Side-chain variants of a minibinder against a COQ10 START domain protein

The target was the coenzyme Q-binding protein COQ10 START domain-containing protein from Campylobacterales.

Target sequence: MMLLNSSILFKMKRTNMFKKKHTFSFSSVLQTTPEKLFDFHSDTNNLPAITPPWIKVSIVDLTLPLQEKSEISLDIKQFGVTMRWVMQIAELKSPNRVCDQALKSPFKSFYHEHVFTAINDTETKLEDIITFELPLYPLSWVALPFVKRDMKKMFAYRHEKSKEILEDG

Starting binder sequence: DPPPTADQLRLVLILLLKALEPVLTGIDPDGHDDPDDEDAQIIRMPEPERRAYAAKLRTLIFELLRQMYELAQQ

Predicted structure:
Amino acid sequence: MMLLNSSILFKMKRTNMFKKKHTFSFSSVLQTTPEKLFDFHSDTNNLPAITPPWIKVSIVDLTLPLQEKSEISLDIKQFGVTMRWVMQIAELKSPNRVCDQALKSPFKSFYHEHVFTAINDTETKLEDIITFELPLYPLSWVALPFVKRDMKKMFAYRHEKSKEILEDG
Amino acid sequence: DPPPTADQLRLVLILLLKALEPVLTGIDPDGHDDPDDEDAQIIRMPEPERRAYAAKLRTLIFELLRQMYELAQQ
Repeated sequence: MMLLNSSILFKMKRTNMFKKKHTFSFSSVLQTTPEKLFDFHSDTNNLPAITPPWIKVSIVDLTLPLQEKSEISLDIKQFGVTMRWVMQIAELKSPNRVCDQALKSPFKSFYHEHVFTAINDTETKLEDIITFELPLYPLSWVALPFVKRDMKKMFAYRHEKSKEILEDG
Repeated sequence: DPPPTADQLRLVLILLLKALEPVLTGIDPDGHDDPDDEDAQIIRMPEPERRAYAAKLRTLIFELLRQMYELAQQ
């Protein structure tokens, strides 16, 4: 099986290659408070402003204020393809956590944690943690490294834009 | 497990297409050398191994396109 027995597959980390669920995380330190980060993330109207230009997000259905079990419908366009996401708020713990899970998405499962942890009076760690399953496992395993690369690019942009918006305060 | 939805097929197709050029060229458009970055390890492999990986990507891409065409005929 040349596809599965290539030297590249042998060199990859084996524990990640056999798991159905995978975790991605990205963190930054911002000159802001957990309360400002929580308020920003509790209003999904803020999402387009921190979305990279190669991804078009359109809010299809949103009811504010967000509560646990609130549903948010989004159209996300990338590479000319629009895909519908329905997210449900799984946890809101002011000022430290906003978590959502996909009820409908191109992923088999998708859980997103936003965590805001005070480091000191002026600095807060913003952490994005995604736990996900790809469709078409185990065939989709070939795509896993590129999924994580794509997430890294997206969150790097998102965190930089969040700094631009929130550190003025 | 239920059969994949059209959006699930589209996601995998997009990811494989995005991987194809860097694997074929050996050029990492991001330019970062992270030892834990699994796709950077793929891009840095010698050309014969990258060509073999790209051939498998192309086979998977064609199979996904065929499945999507068949779904569209229903």

All structures and binding outcomes described here were computed predictions, and none was measured in an experiment.

The first design carried K56R and was predicted to bind about as well as the starting sequence, which served as the initial reference. Neither Lys56, in the binder's third helix, nor its replacement held a steady contact with the target, and the positive charge was conserved. Binder Asp39 lost its contact with target Phe146 and its salt bridge to target Arg149, at no apparent cost. The mutation was not kept.

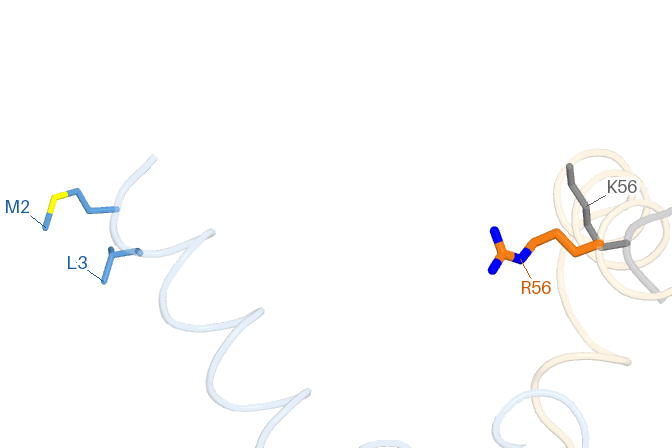
K56R near target Met2 and Leu3, with the old side chain in gray, the new one in orange and target residues in blue. In every panel, a dashed line is a polar contact in that particular model; the text goes by what most predictions agree on, which may be fewer bonds.

Introducing L11M and L64W together brought a decline in predicted binding. Leu11, in the binder's first helix, had rested on target Pro106 and Phe107, and Leu64, in its third, on target Leu136. The variant could not be placed on the target with confidence. A flexible methionine or a bulky tryptophan may have fitted these nonpolar patches poorly, but their effects could not be separated. Both leucines were retained.

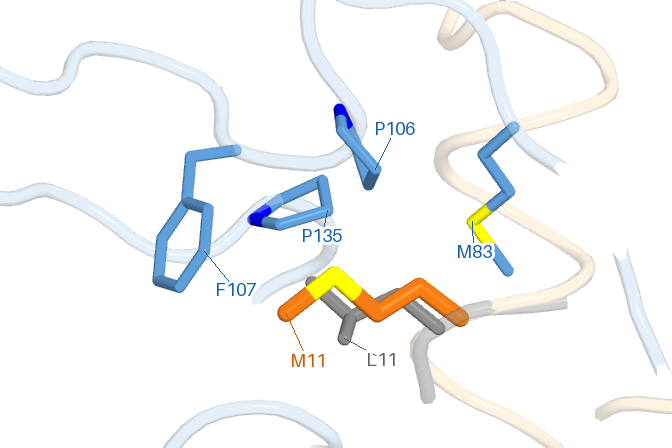
L11M, shown with target Met83, Pro106, Phe107 and Pro135.

The binder was next modified through H32N, and its predicted affinity rose. His32, in a binder loop, had made no lasting contact, whereas Asn32 grazed target Arg149. A small, neutral amide may have sat more comfortably than an imidazole ring beside that arginine, although so light a contact explained little. This design became the reference.

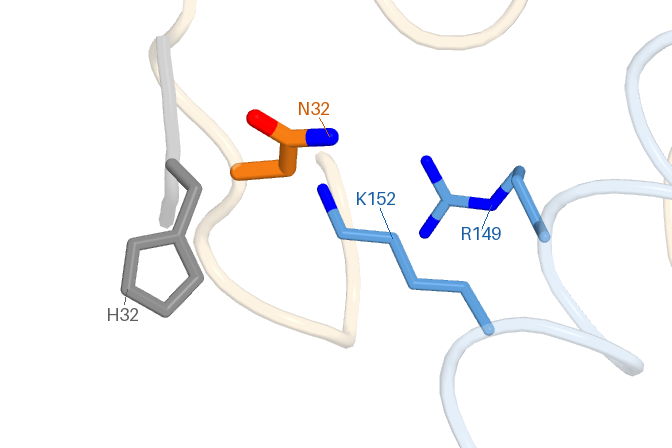
H32N, shown with target Arg149 and Lys152.

Versus the reference, the A40E variant was predicted to be about an equally good binder. Ala40, in the binder's second helix, had just reached target Arg149, yet the glutamate formed no steady contact despite its complementary charge. Binder Asp30 lost its salt bridge to that arginine, while binder Glu38 and Leu60 gained packing against target Pro145 and Val142, respectively. These changes may have offset one another, and Ala40 stayed.

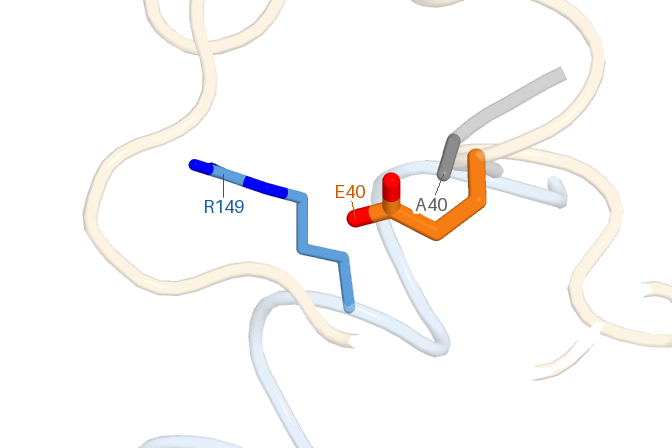
A40E, shown with target Arg149.

With I14A, the design ranked alongside the reference in predicted binding. Ile14, in the binder's first helix, had covered target Phe79 and Val81, of which alanine reached only Phe79. The binder shifted on the target: its Asp1 gained a salt bridge to target Lys20 and contact with target Lys108, its Gln8 met target Phe107, and its Asp7 left target Pro106. The rearrangement may have compensated for the smaller side chain. The reference was unchanged.

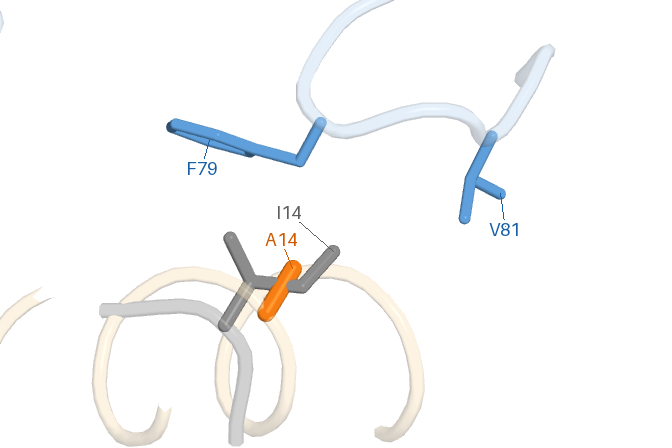
I14A, shown with target Phe79 and Val81.

Q41A made the modelled binding neither tighter nor looser. Position 41, in the binder's second helix, had no stable partner on the target as either glutamine or alanine, which probably accounted for the tolerance. Elsewhere, the backbone of binder Pro35 gained a hydrogen bond to target Lys11, and binder Glu38 settled against target Pro145, with no net benefit. The mutation was set aside.

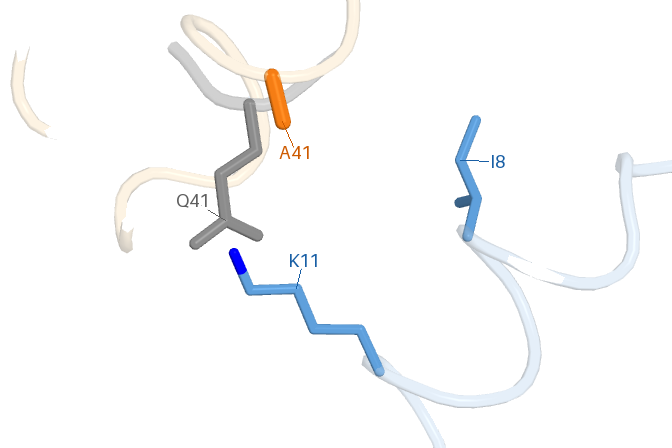
Q41A, shown with target Ile8 and Lys11.

Set against the reference, the E38R variant was predicted to bind more weakly. Glu38, in the binder's second helix, had only brushed target Pro145. The arginine lay against target Trp141, and the binder shifted. Target Phe146 gained binder Leu15 and Lys18 as partners but lost binder Ala19. Binder Lys18 also gave up its salt bridge to target Asp150, and binder Asp7 left target Pro106. Reversing a charge near a target helix rich in lysine and arginine may have been unfavorable, whatever packing it added. Glu38 was retained.

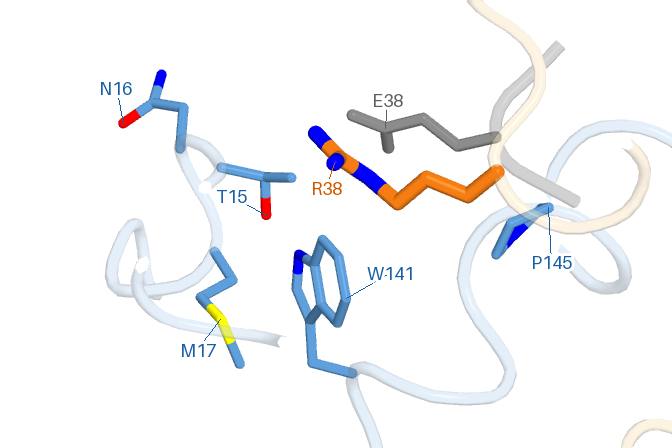
E38R, shown with target Thr15, Asn16, Met17, Trp141 and Pro145.

Introducing I43D produced a steep decline in predicted binding. Ile43, in the binder's second helix, had lain against target Phe146, and with aspartate no reliable bound arrangement emerged. A carboxylate is costly to strip of water and a poor partner for a phenyl ring, so the likely cause was a charge placed in a hydrophobic contact. The mutation was rejected.

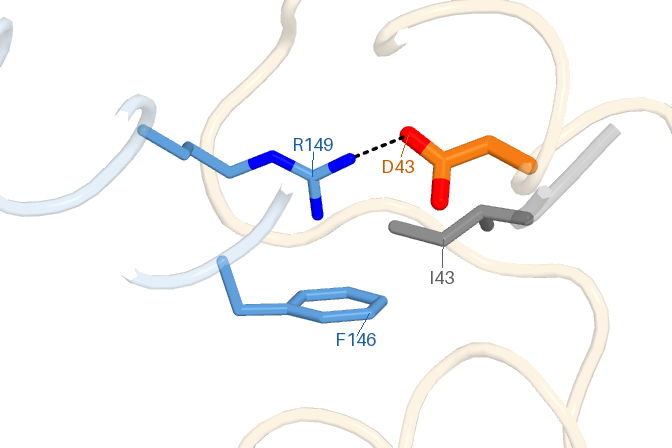
I43D, shown with target Phe146 and Arg149.

When the binder was modified through D28Y, its predicted affinity fell sharply. Asp28, in a binder loop, had formed a salt bridge with target Arg149. Tyrosine removed the charge and added a large ring, and the binder's position became uncertain. The result suggested that this site depended on the charge of aspartate, its compact shape, or both. Asp28 stayed.

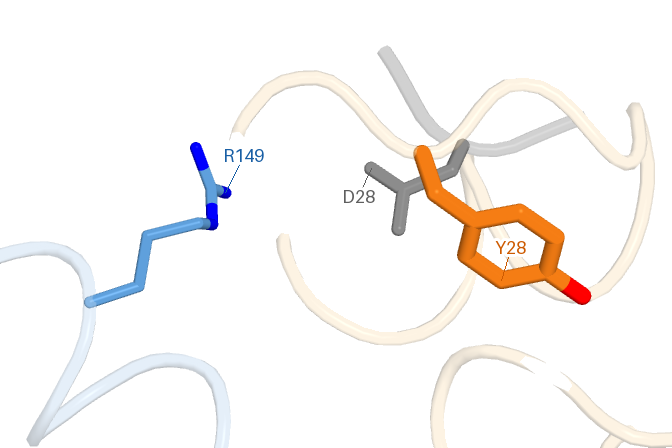
D28Y, shown with target Arg149.

Versus the reference, the design combining D1Q and D28E was predicted to be a far weaker binder. Binder Asp1, at the chain's start, had paired with target Lys108, as binder Asp28 had with target Arg149. The variant gave no trustworthy model of the complex. Glutamine removed one charge, while glutamate kept the other but extended it by a methylene group. Either the lost terminal salt bridge or altered loop geometry could have been responsible, and neither mutation was kept.

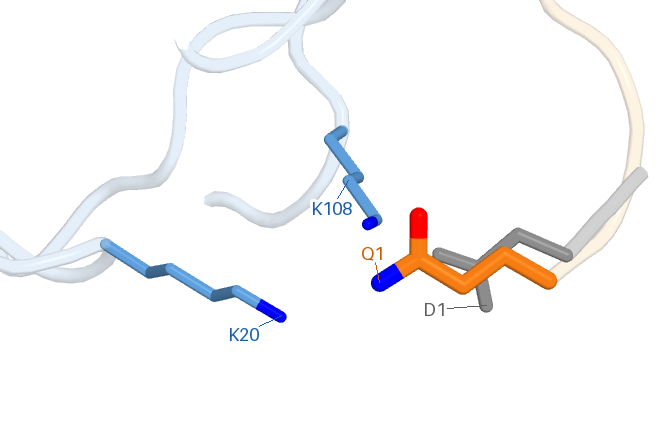
D1Q, shown with target Lys20 and Lys108.

With D39F, the design ranked far above the reference in predicted binding. Asp39, in the binder's second helix, had contacted target Pro145 and Arg149, without a salt bridge in the reference. Phenylalanine kept both contacts and added target Phe146, which binder Leu15 and Lys18 now also met. Binder Arg10 reached target Val81, although binder Asp7 left target Pro106 and binder Lys18 lost its salt bridge to target Asp150. A nonpolar side chain probably suited the adjacent proline and phenyl rings much better than a carboxylate had. This design became the reference.

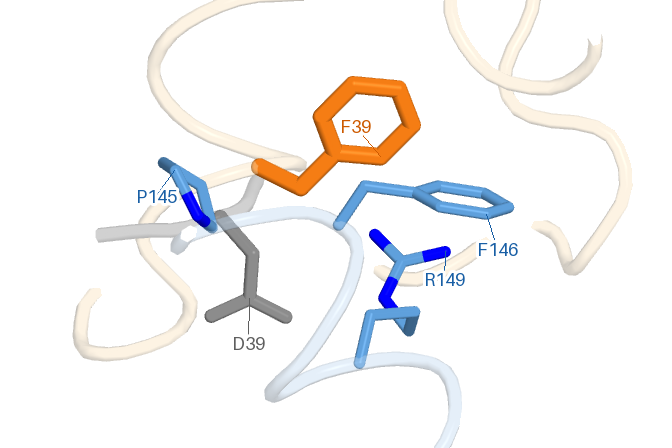
D39F, shown with target Pro145, Phe146 and Arg149.

L60A made the design a tighter binder in the prediction. Leu60, in the binder's third helix, had touched target Leu139 and Val142, and alanine kept only Leu139. New contacts appeared elsewhere, however, joining binder Asp7, Val12 and Glu63 to target Pro106, Ser140 and Leu139, respectively. Removing bulk may have let the binder's helices settle more closely on the target. The mutation was carried forward.

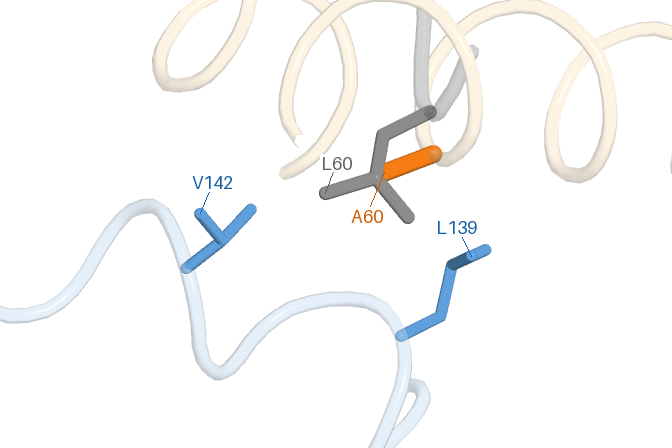
L60A, shown with target Leu139 and Val142.

Compared with that new reference, the L15A variant was predicted to bind more tightly. Leu15, in the binder's first helix, had contacted target Phe146 and Val147, while alanine met Phe146 alone. Binder Asp7 gained a hydrogen bond to the backbone of target Arg84, and binder Arg10 withdrew from target Val81 and Met83. The short side chain may have eased crowding around target Phe146, and alanine also favors helix formation, but the contacts did not settle the cause. This design became the reference.

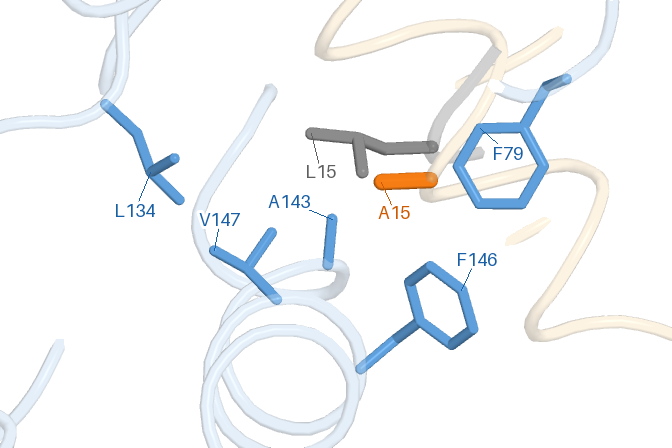
L15A, shown with target Phe79, Leu134, Ala143, Phe146 and Val147.

Introducing A19S and L64V together gave an improvement in predicted binding. In the binder's first helix, Ser19 only skimmed target Phe146, as Ala19 had. In its third, Leu64 had pressed against target Leu139, whereas valine lightly touched target Leu136 and Leu139. Binder Lys56 gained contacts with target Trp141 and Val142, while binder Asp7 lost its hydrogen bond to target Arg84 and its contact with target Pro106. The third helix may have seated better, but neither mutation could be credited alone. Both entered the reference.

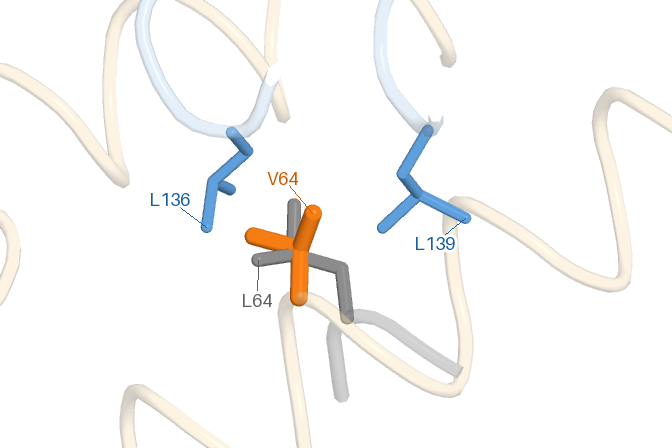
L64V, shown with target Leu136 and Leu139.

The binder was then modified through L11F, and its predicted affinity held steady. Binder Leu11 had contacted target Pro106, Phe107 and Pro135. The larger ring kept the first two and exchanged Pro135 for target Met83 and Val147. Binder Gln8 gained packing on target Phe107, but binder Val12 left target Ser140 and binder Asp37 lost a salt bridge to target Lys152. The site appeared to accommodate an aromatic ring without rewarding it, and Leu11 was retained.

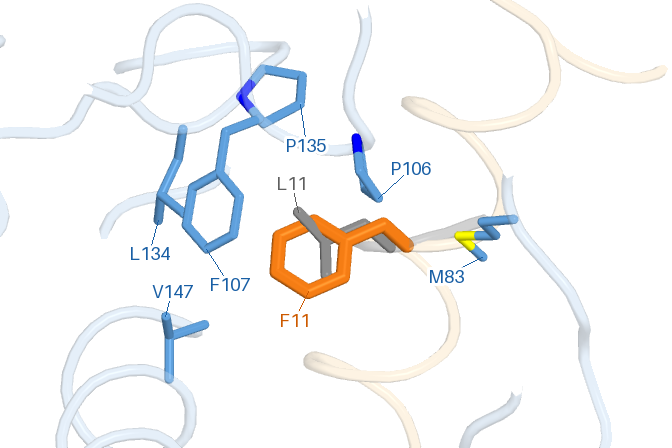
L11F, shown with target Met83, Pro106, Phe107, Leu134, Pro135 and Val147.

Versus the reference, the I14M variant was expected to bind about equally well. Like alanine before it, methionine at binder position 14 kept target Phe79 and gave up target Val81. Binder Leu11 and Lys56 also lost contact with target Pro135 and Trp141, respectively. Together, the two substitutions suggested that reaching Val81 from this position mattered little. Ile14 stayed.

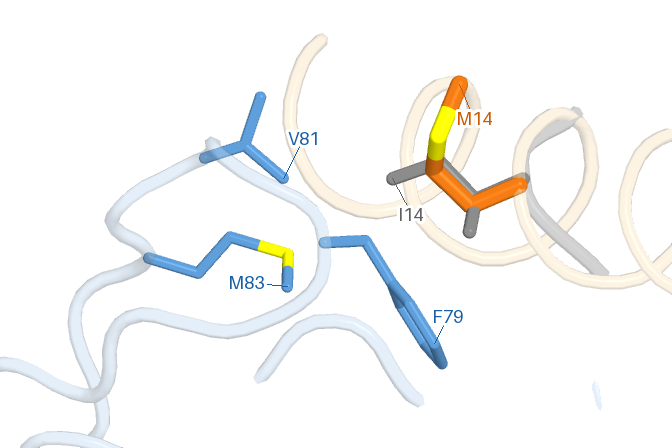
I14M, shown with target Phe79, Val81 and Met83.

With F39L and E49D, the design ranked level with the reference in computed binding. Binder Leu39 met the same target residues as the phenylalanine had: Pro145, Phe146 and Arg149. In the binder's third helix, Glu49 had made glancing contact with target Met2, Asn5 and Leu9, which the shorter aspartate did not sustain. Binder Lys56 also left target Trp141. Although the mutations were not tested separately, the result suggested that position 39 needed hydrophobic bulk more than aromaticity. Neither was adopted.

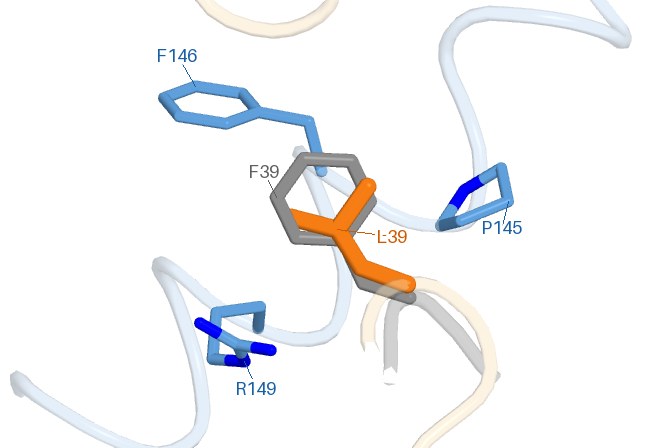
F39L, shown with target Pro145, Phe146 and Arg149.

The best design overall carried L15A, A19S, H32N, D39F, L60A and L64V. It was predicted to bind far better than the starting sequence, and its interface was modelled with confidence.

Final binder sequence: DPPPTADQLRLVLIALLKSLEPVLTGIDPDGNDDPDDEFAQIIRMPEPERRAYAAKLRTAIFEVLRQMYELAQQ

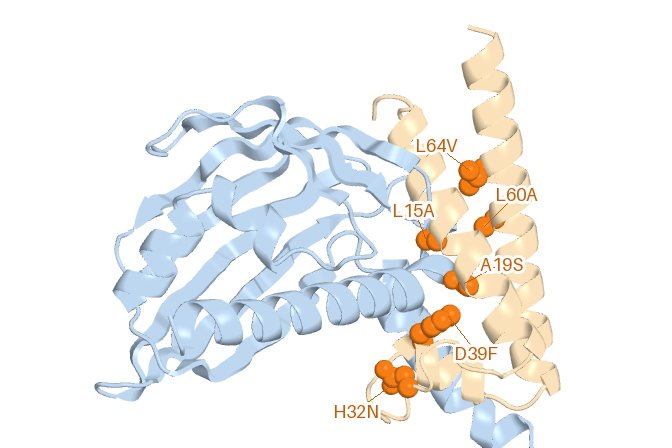
The whole final complex, with the target in pale blue, the binder in pale orange and the side chains that differ from the start as orange spheres.

The predictions favored a binder that covered the target's nonpolar surface and offered acidic side chains to its basic residues. The clearest preference was for hydrophobic groups around target Pro145 and Phe146, with phenylalanine or leucine at binder position 39 and isoleucine rather than aspartate at 43. Binder Leu11, Val12, Ile14 and Leu16 extended the nonpolar face across target Phe107, Pro135, Phe79 and Ala143, with some latitude at positions 11 and 14. Binder Tyr53 and Leu57 covered target Val142, the tyrosine also hydrogen bonding to its backbone. Among the charges, binder Asp28, Asp30, Asp37 and Glu38 paired with the cluster of target Lys148, Arg149, Lys152 and Lys153, and binder Asp1 paired with target Lys108.

Elsewhere the predictions favored modest side chains on the binder: alanine at 15 and 60, asparagine at 32, and valine at 64 in combination with serine at 19. The changes to avoid were aspartate at 39 or 43, arginine at 38 and tyrosine at 28, along with the pairs D1Q with D28E and L11M with L64W. Added bulk clearly improved predicted binding only at position 39, where it put a nonpolar side chain in place of a charge facing the target's hydrophobic rings.